# Side-chain changes in a minibinder against a STAS/SEC14 domain-containing protein

The target is a STAS/SEC14 domain-containing protein from Micrococcaceae, possibly a single domain of it: METLIIDGGKGTLDLRRDGILYLFWQPGVGLEEADIQAAMALVNDVCHGRGRPLLVEMTGVKTVSHAGRAAFSNPSAASRIALLGSNPVDRVLADFRGPNTHPCPTRFFTDKCEAVDWLLQDAAGAR

The starting design is a 64-residue helical minibinder: SLAGYIIAMLKVLARANPQDAYYLRRIARTIESLIAAGVDLTDDRLYDILIRGRERLEAARAAQ

Here is the predicted structure of the unmutated complex.
């Protein structure tokens, strides 16, 4: 799969060779509801009804609008979500409404290798 | 409460991240002082406090 551009041009989606979907947001972006919806629609399209682990690179995301934050609770084809950031405050922002507000198991990481390792634990059912 | 949950997380993260602890505790104290003052801490106000604190922490890291 080639790199896909998320509608709105703020990010990209790639399917890695290990089966992980990699969602990358451009540094400095503010995310609106439409951006989250577009990203999830693209993830759902690529999954074709098969759950895949999703790695979200959020390190450079500046803000997420109130409506965008609410969109995180929407159903997703992702089987697990790893949120990758560099700042401890990003962990608080990721867990803003508590651990049960996400559509699937979701964890925050600052180390990409740890995030990938956790996501691949889910692959036992897919392999 | 949401404010209480955020304060608790910030204190845990301050212990786990000594290099950032001053800034993380500063955010928590800002929220605590607003609660004590009777300020209505909406989701958006808490988000703004966190974003401002994030900016201060990033600026501090860049100065190092």
């Amino acid at each position: 799969m080639e790199t896909l551009i998320i509608d709105g041009g703020k990010g990209t989606l790639d399917l890695r060779r290990d089966g992980i979907l990699y969602l990358f947001w451009q540094p400095g972006v503010g995310l609106e509801e439409a951006d989250i919806q577009a990203a999830m629609a693209l993830v759902n399209d690529v999954c074709h009804g098969r759950g895949r682990p999703l790695l979200v690179e959020m390190t450079g995301v500046k803000t997420v609008s109130h409506a965008g934050r609410a969109a995180f609770s929407n159903p997703s084809a992702a089987s697990r979500i790893a949120l990758l950031g560099s700042n401890p405050v990003d962990r608080v922002l990721a867990d803003f409404r508590g651990p049960n507000t996400h559509p699937c198991p979701t964890r925050f990481f600052t180390d990409k290798c740890e995030a990938v390792d956790w996501l691949l634990q889910d692959a036992a059912g897919a392999r | 409460s949401l404010a209480g949950y955020i304060i608790a997380m910030l204190k845990v993260l301050a212990r786990a991240n000594p290099q950032d602890a001053y800034y993380l505790r500063r955010i928590a104290r800002t929220i605590e002082s607003l609660i004590a003052a009777g300020v209505d801490l909406t989701d958006d106000r808490l988000y703004d406090i966190l974003i401002r604190g994030r900016e201060r922490l990033e600026a501090a890291r860049a100065a190092q």

The site centres on a helical stretch of the target carrying P88, V89, V92 and L93, followed by F96 in a loop. Around this hydrophobic surface lie the target's charged D90, R91, D95 and R97, with H66, R69 and the loop from V61 to V64 nearby. The binder meets it mainly with helices 1 and 3.

All structures and binding changes described here come from computational prediction, with no laboratory measurement. Each round makes one mutation in the template, the best design so far, and is compared with it.

## Round 1: L50A

L50A, in binder helix 3, leaves predicted binding about the same. The leucine rests against the target's V89, V92, L93 and F96, whereas alanine only grazes V89 and L93. Despite its central position, the full bulk of leucine seems dispensable. The template keeps L50.

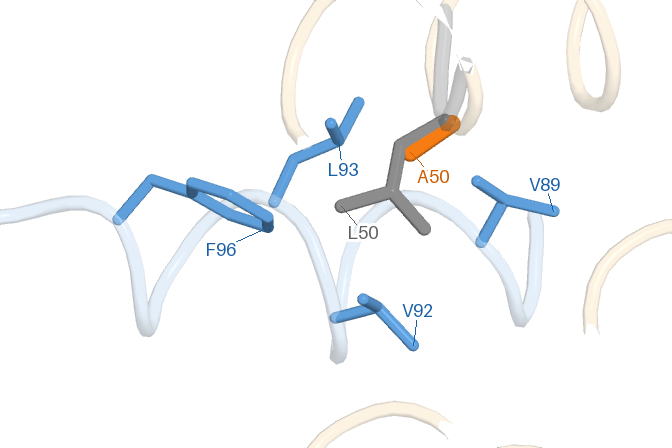
L50A beside the target's V89, V92, L93 and F96, with the old side chain gray, the new one orange and target residues blue. Here and below, any dashes link polar atoms that lie close in one sampled model; the discussion ignores those that don't recur across predictions.

## Round 2: Y5I

With Y5I, in helix 1, computed binding hardly moves. Tyrosine lies against the target's G98, while isoleucine just brushes F96. Elsewhere, binder Y47 gains contact with the target's H66 and a hydrogen bond to R69, but binder D43 and D44 lose their salt bridges. These changes may offset one another, and Y5 stays.

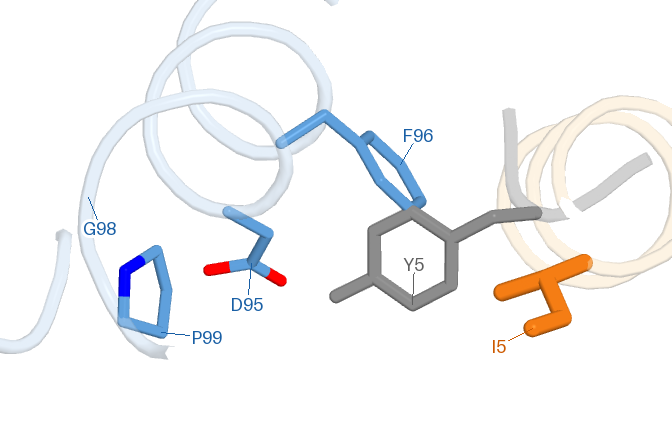
Y5I with the target's D95, F96, G98 and P99.

## Round 3: L24A

The predicted effect of L24A, in helix 2, is neutral. Leucine touches the target's P88, and alanine makes no lasting contact. Binder I27 and I51 pick up contacts with the target's V89 and T63, which may compensate, although binder E58 also nears the like-charged target D90. The mutation is not retained.

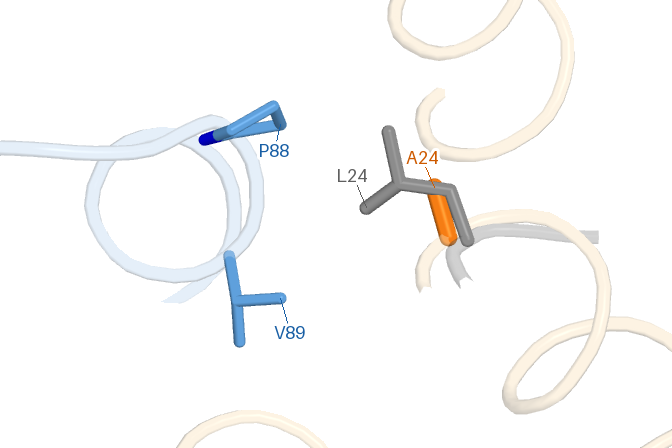
L24A near the target's P88 and V89.

## Round 4: L13Q

L13Q, in helix 1, is predicted to bind more tightly. Both side chains lie against the target's P88 and R91, and binder I6 and L57 lose their contacts with the target's V92 and N87, so the contacts do not explain the gain. A polar amide may simply suit the neighbourhood of a charged arginine better than leucine does. This design becomes the template.

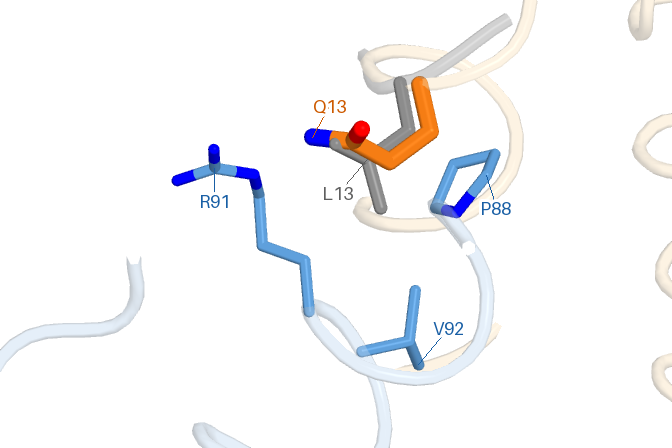
L13Q with the target's P88, R91 and V92.

## Round 5: E55W

Computed binding goes down with E55W, in helix 3. The glutamate has no persistent partner, while tryptophan reaches the target's K62 and T63. Next to it, binder R54 gives up its hydrogen bond to the backbone of target K62 and forms a backbone hydrogen bond with N87. The large ring may disturb this arginine at a cost greater than its own packing repays. E55 is kept.

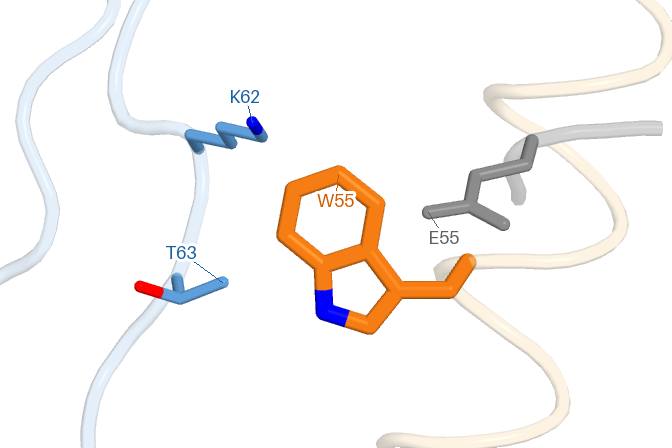
E55W beside the target's K62 and T63.

## Round 6: D44E

D44E, in helix 3, is predicted to bind more weakly. Aspartate hydrogen-bonds to the target's H66 and forms a salt bridge with R69. Glutamate still touches H66 but makes neither polar interaction. The charge is unchanged, so the extra methylene probably carries the carboxylate out of position. The template keeps D44.

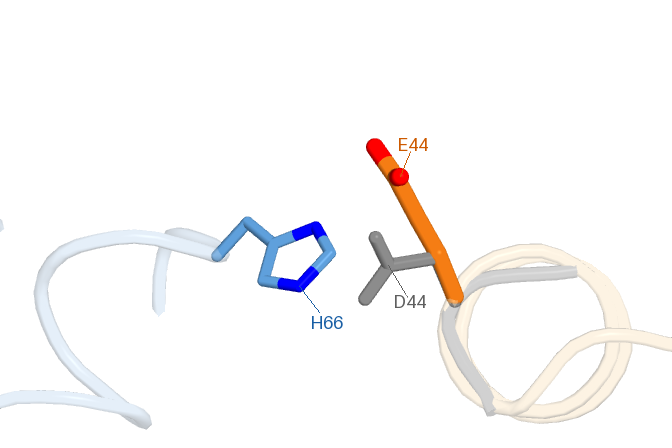
D44E and the target's H66, with the old binder superimposed on the new pose.

## Round 7: Y47K

By the model, Y47K in helix 3 makes the design less likely to bind. Tyrosine rests on the target's R69 and L93 and hydrogen-bonds to the backbone of V64. Lysine loses these interactions and touches H66 and F96 instead, while binder R54 comes close to the like-charged target R69. A flexible cation seems a poor substitute for a ring that offers both a flat packing face and a well-placed hydroxyl. Y47 remains.

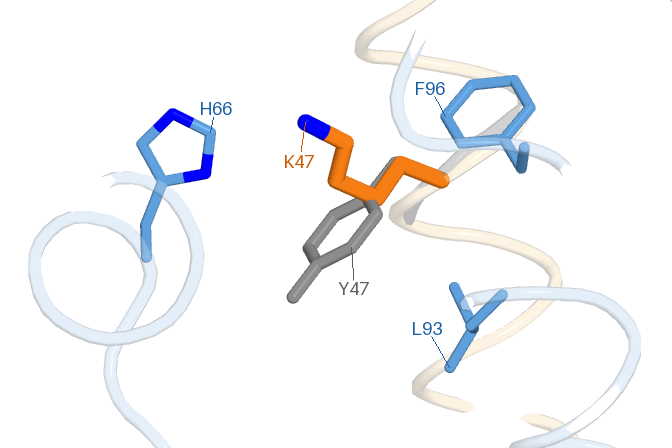
Y47K with the target's H66, L93 and F96, the old binder overlaid on the new pose.

## Round 8: D43E

The predicted effect of D43E, in helix 3, is positive. In the current template, aspartate touches the target's F96 and forms a salt bridge with R69. Glutamate keeps both and adds a salt bridge to R97, and binder L57 regains the target's N87. The longer side chain plausibly lets the carboxylate reach both arginines. The substitution that lowers computed binding at position 44 thus raises it one residue away, and E43 joins Q13 in the template.

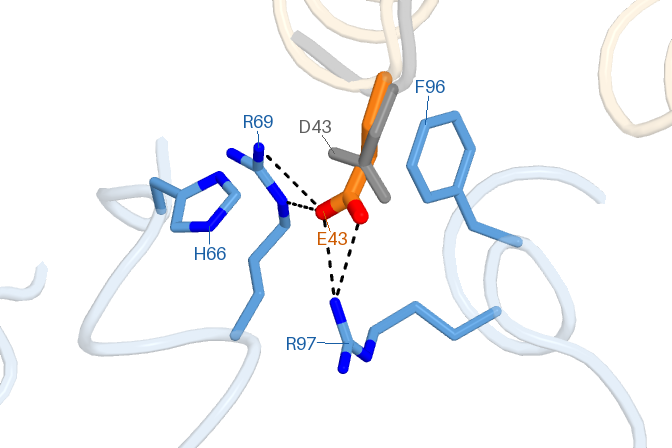
D43E with the target's H66, R69, F96 and R97.

## Round 9: L50V

Computed binding goes up with L50V, in helix 3. Valine keeps leucine's contacts with the target's L93 and F96 but releases V89 and V92. Binder L24 and I6 now touch V89 and V92, respectively, and binder Y5 reaches the target's P99.

A smaller side chain may let the surrounding helices settle against the target. Since alanine is neutral in an earlier template, shrinking alone is probably insufficient: valine may make room while still filling the space beside L93 and F96. V50 is carried forward.

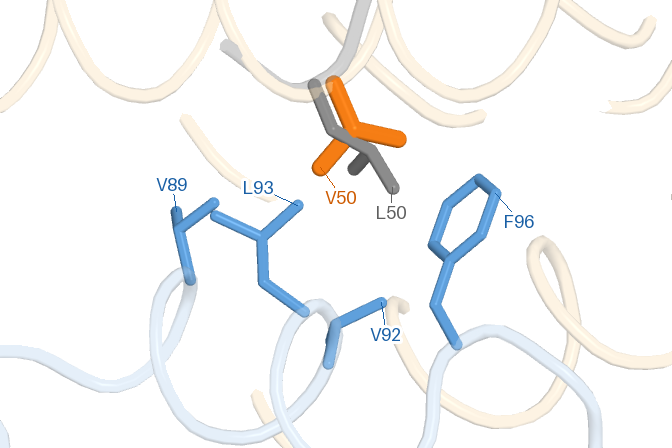
L50V against the target's V89, V92, L93 and F96.

## Round 10: M9Q

M9Q, in helix 1, is predicted to bind about as well as the template. Methionine touches the target's V92 and D95, and glutamine retains only V92. The position appears to tolerate a polar side chain of similar length, but without benefit, so M9 stays.

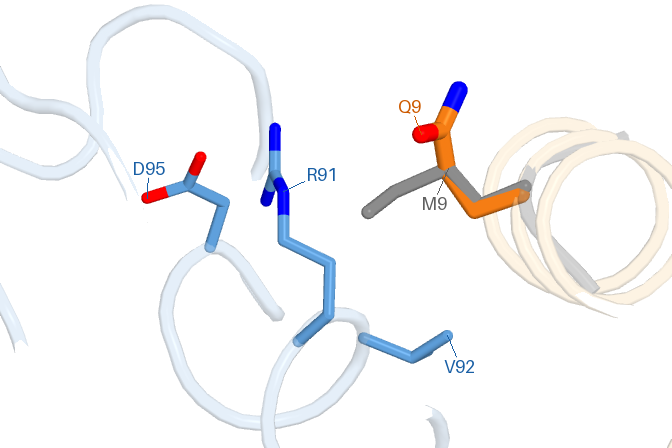
M9Q near the target's R91, V92 and D95.

## Round 11: D40P

D40P, in the loop before helix 3, makes little difference to computed binding. Neither residue has a stable contact with the target. Binder I27 loses touch with the target's V89, apparently at little cost, and the loop seems to accommodate proline's restricted backbone. The template is unchanged.

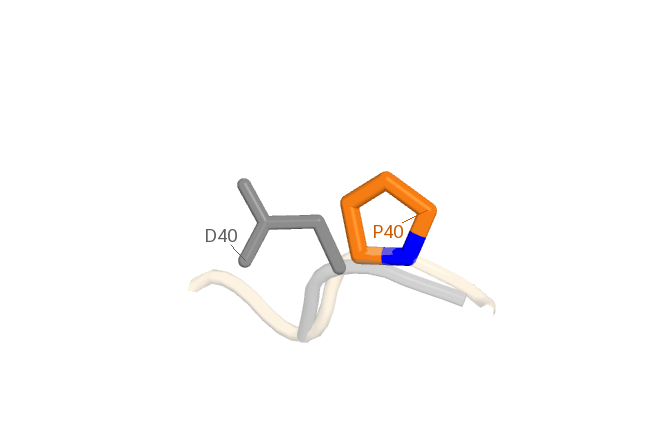
D40P, with no target residue close enough to draw.

## Round 12: A16L

With A16L, in helix 1, the design is about as likely to bind, by the model. Neither alanine nor leucine holds a contact with the target, so the added hydrophobic surface finds no partner there. Some contacts lapse elsewhere, including that of binder L46 with the target's F96. A16 is retained.

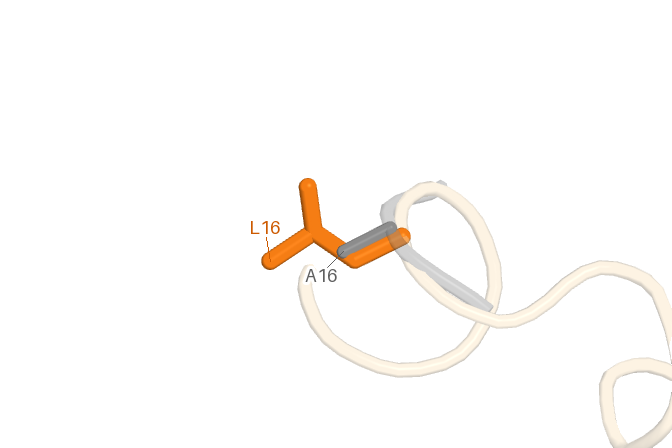
A16L, with no target residue within drawing range.

## Round 13: L2R

L2R, at the start of helix 1, is predicted to bind far more weakly. Leucine only skims the target's F96 and R97, whereas arginine lies against R97 and hydrogen-bonds to the backbone of both. However, binder Y5 loses its hydrogen bond to the backbone of target D95, and binder E43 loses its salt bridge to target R69. A positive charge beside R97 may unsettle the charge pairing around E43, outweighing the new bonds. The mutation is discarded.

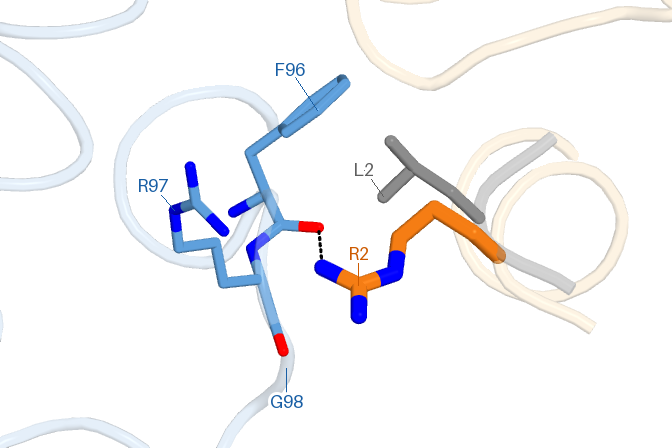
L2R beside the target's F96, R97 and G98.

## Round 14: E43Y

The predicted effect of E43Y, in helix 3, is strongly negative. Tyrosine preserves contact with the target's H66 and F96 but cannot replace the salt bridges to R69 and R97. Binder Y5 also loses its hydrogen bond to the backbone of target D95. Together with D43E, this suggests that the position needs negative charge as well as reach. E43 stays.

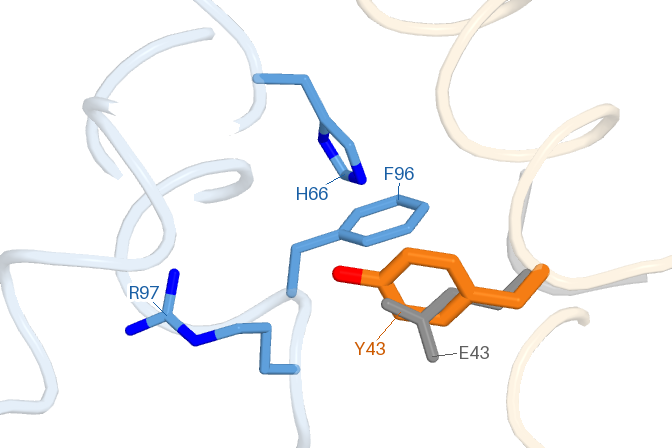
E43Y with the target's H66, F96 and R97, the old binder superimposed on the new pose.

## Round 15: R54M

Computed binding falls sharply with R54M, in helix 3. Arginine hydrogen-bonds to the backbone of the target's V61 and K62, lies across V89 and L93, and forms a salt bridge with D90. The mutant has no reliably predicted placement, so its contacts cannot be interpreted. Methionine can mimic arginine's aliphatic stem but not its guanidinium group, which probably anchors this part of the interface. The template keeps R54.

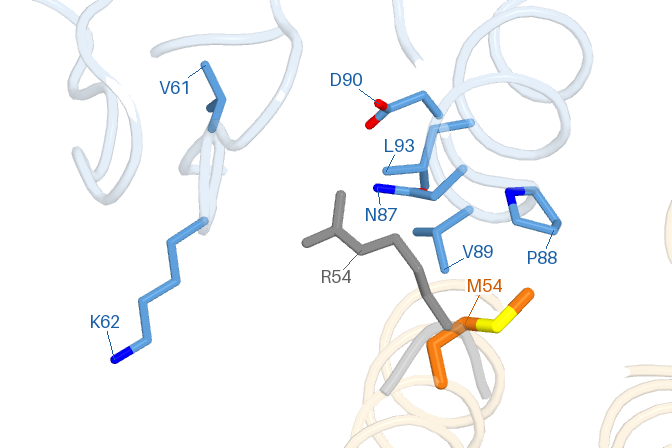
R54M with the target's V61, K62, N87, P88, V89, D90 and L93.

## Round 16: I51H

I51H, in helix 3, makes the design much less likely to bind, by the model. Isoleucine touches the target's L93, while histidine instead contacts T63 and hydrogen-bonds to the backbone of K62. Binder R54 also loses contact with target L93, and binder Q13 with target P88. The new hydrogen bond appears to be poor compensation for the lost hydrophobic packing. I51 is kept.

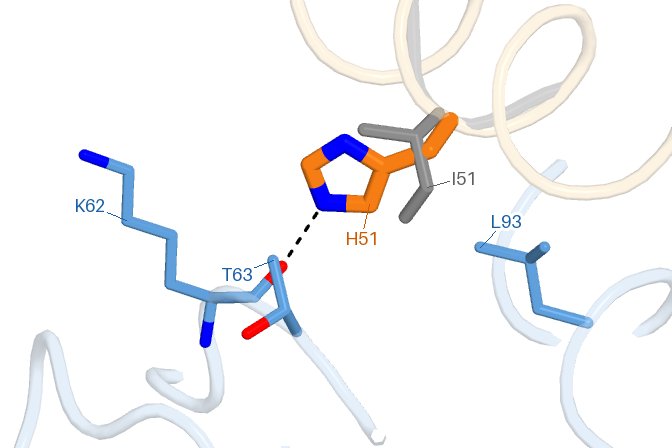
I51H with the target's K62, T63 and L93.

## What the target wants from a binder

The best design combines L13Q, D43E and L50V and is predicted, with a confident interface, to bind far more tightly than the start: SLAGYIIAMLKVQARANPQDAYYLRRIARTIESLIAAGVDLTEDRLYDIVIRGRERLEAARAAQ

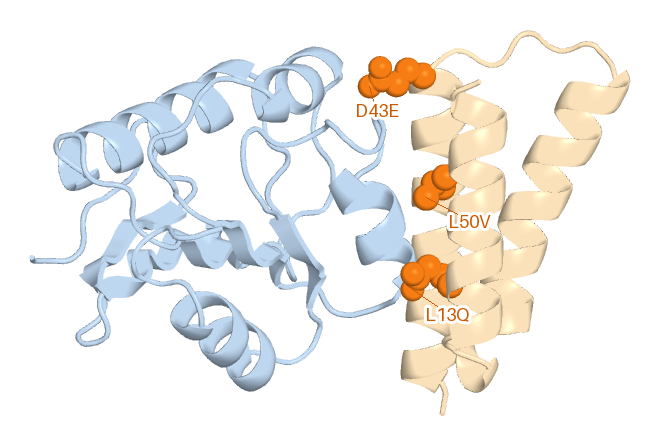
The final complex, with the target pale blue, the binder pale orange and the side chains that differ from the start as orange spheres.

The predictions favor a hydrophobic centre flanked by precisely placed charges, carried largely by binder helix 3. At the centre, they favor valine at binder position 50 against the target's L93 and F96, isoleucine at 51 against L93, and tyrosine at 47, which both packs and bonds to the backbone of target V64. On one flank, the target's H66, R69 and R97 are best met by glutamate at binder position 43 and the shorter aspartate at 44. On the other, arginine at 54 pairs with the target's D90 and the backbone of V61 and K62.

In helix 1, the predictions prefer glutamine to leucine at 13, beside the target's P88 and R91. Binder positions 5, 9, 16, 24 and 40 tolerate the substitutions tried, with no computed gain.

The predictions argue against removing the charge at binder positions 43 or 54, lengthening the acid at 44, or placing a cation at 2 or 47, near the target's arginines. They also disfavor tryptophan at 55 and histidine at 51, both of which reach the target's K62 and T63. A new contact is of doubtful value here when established ones are lost with it.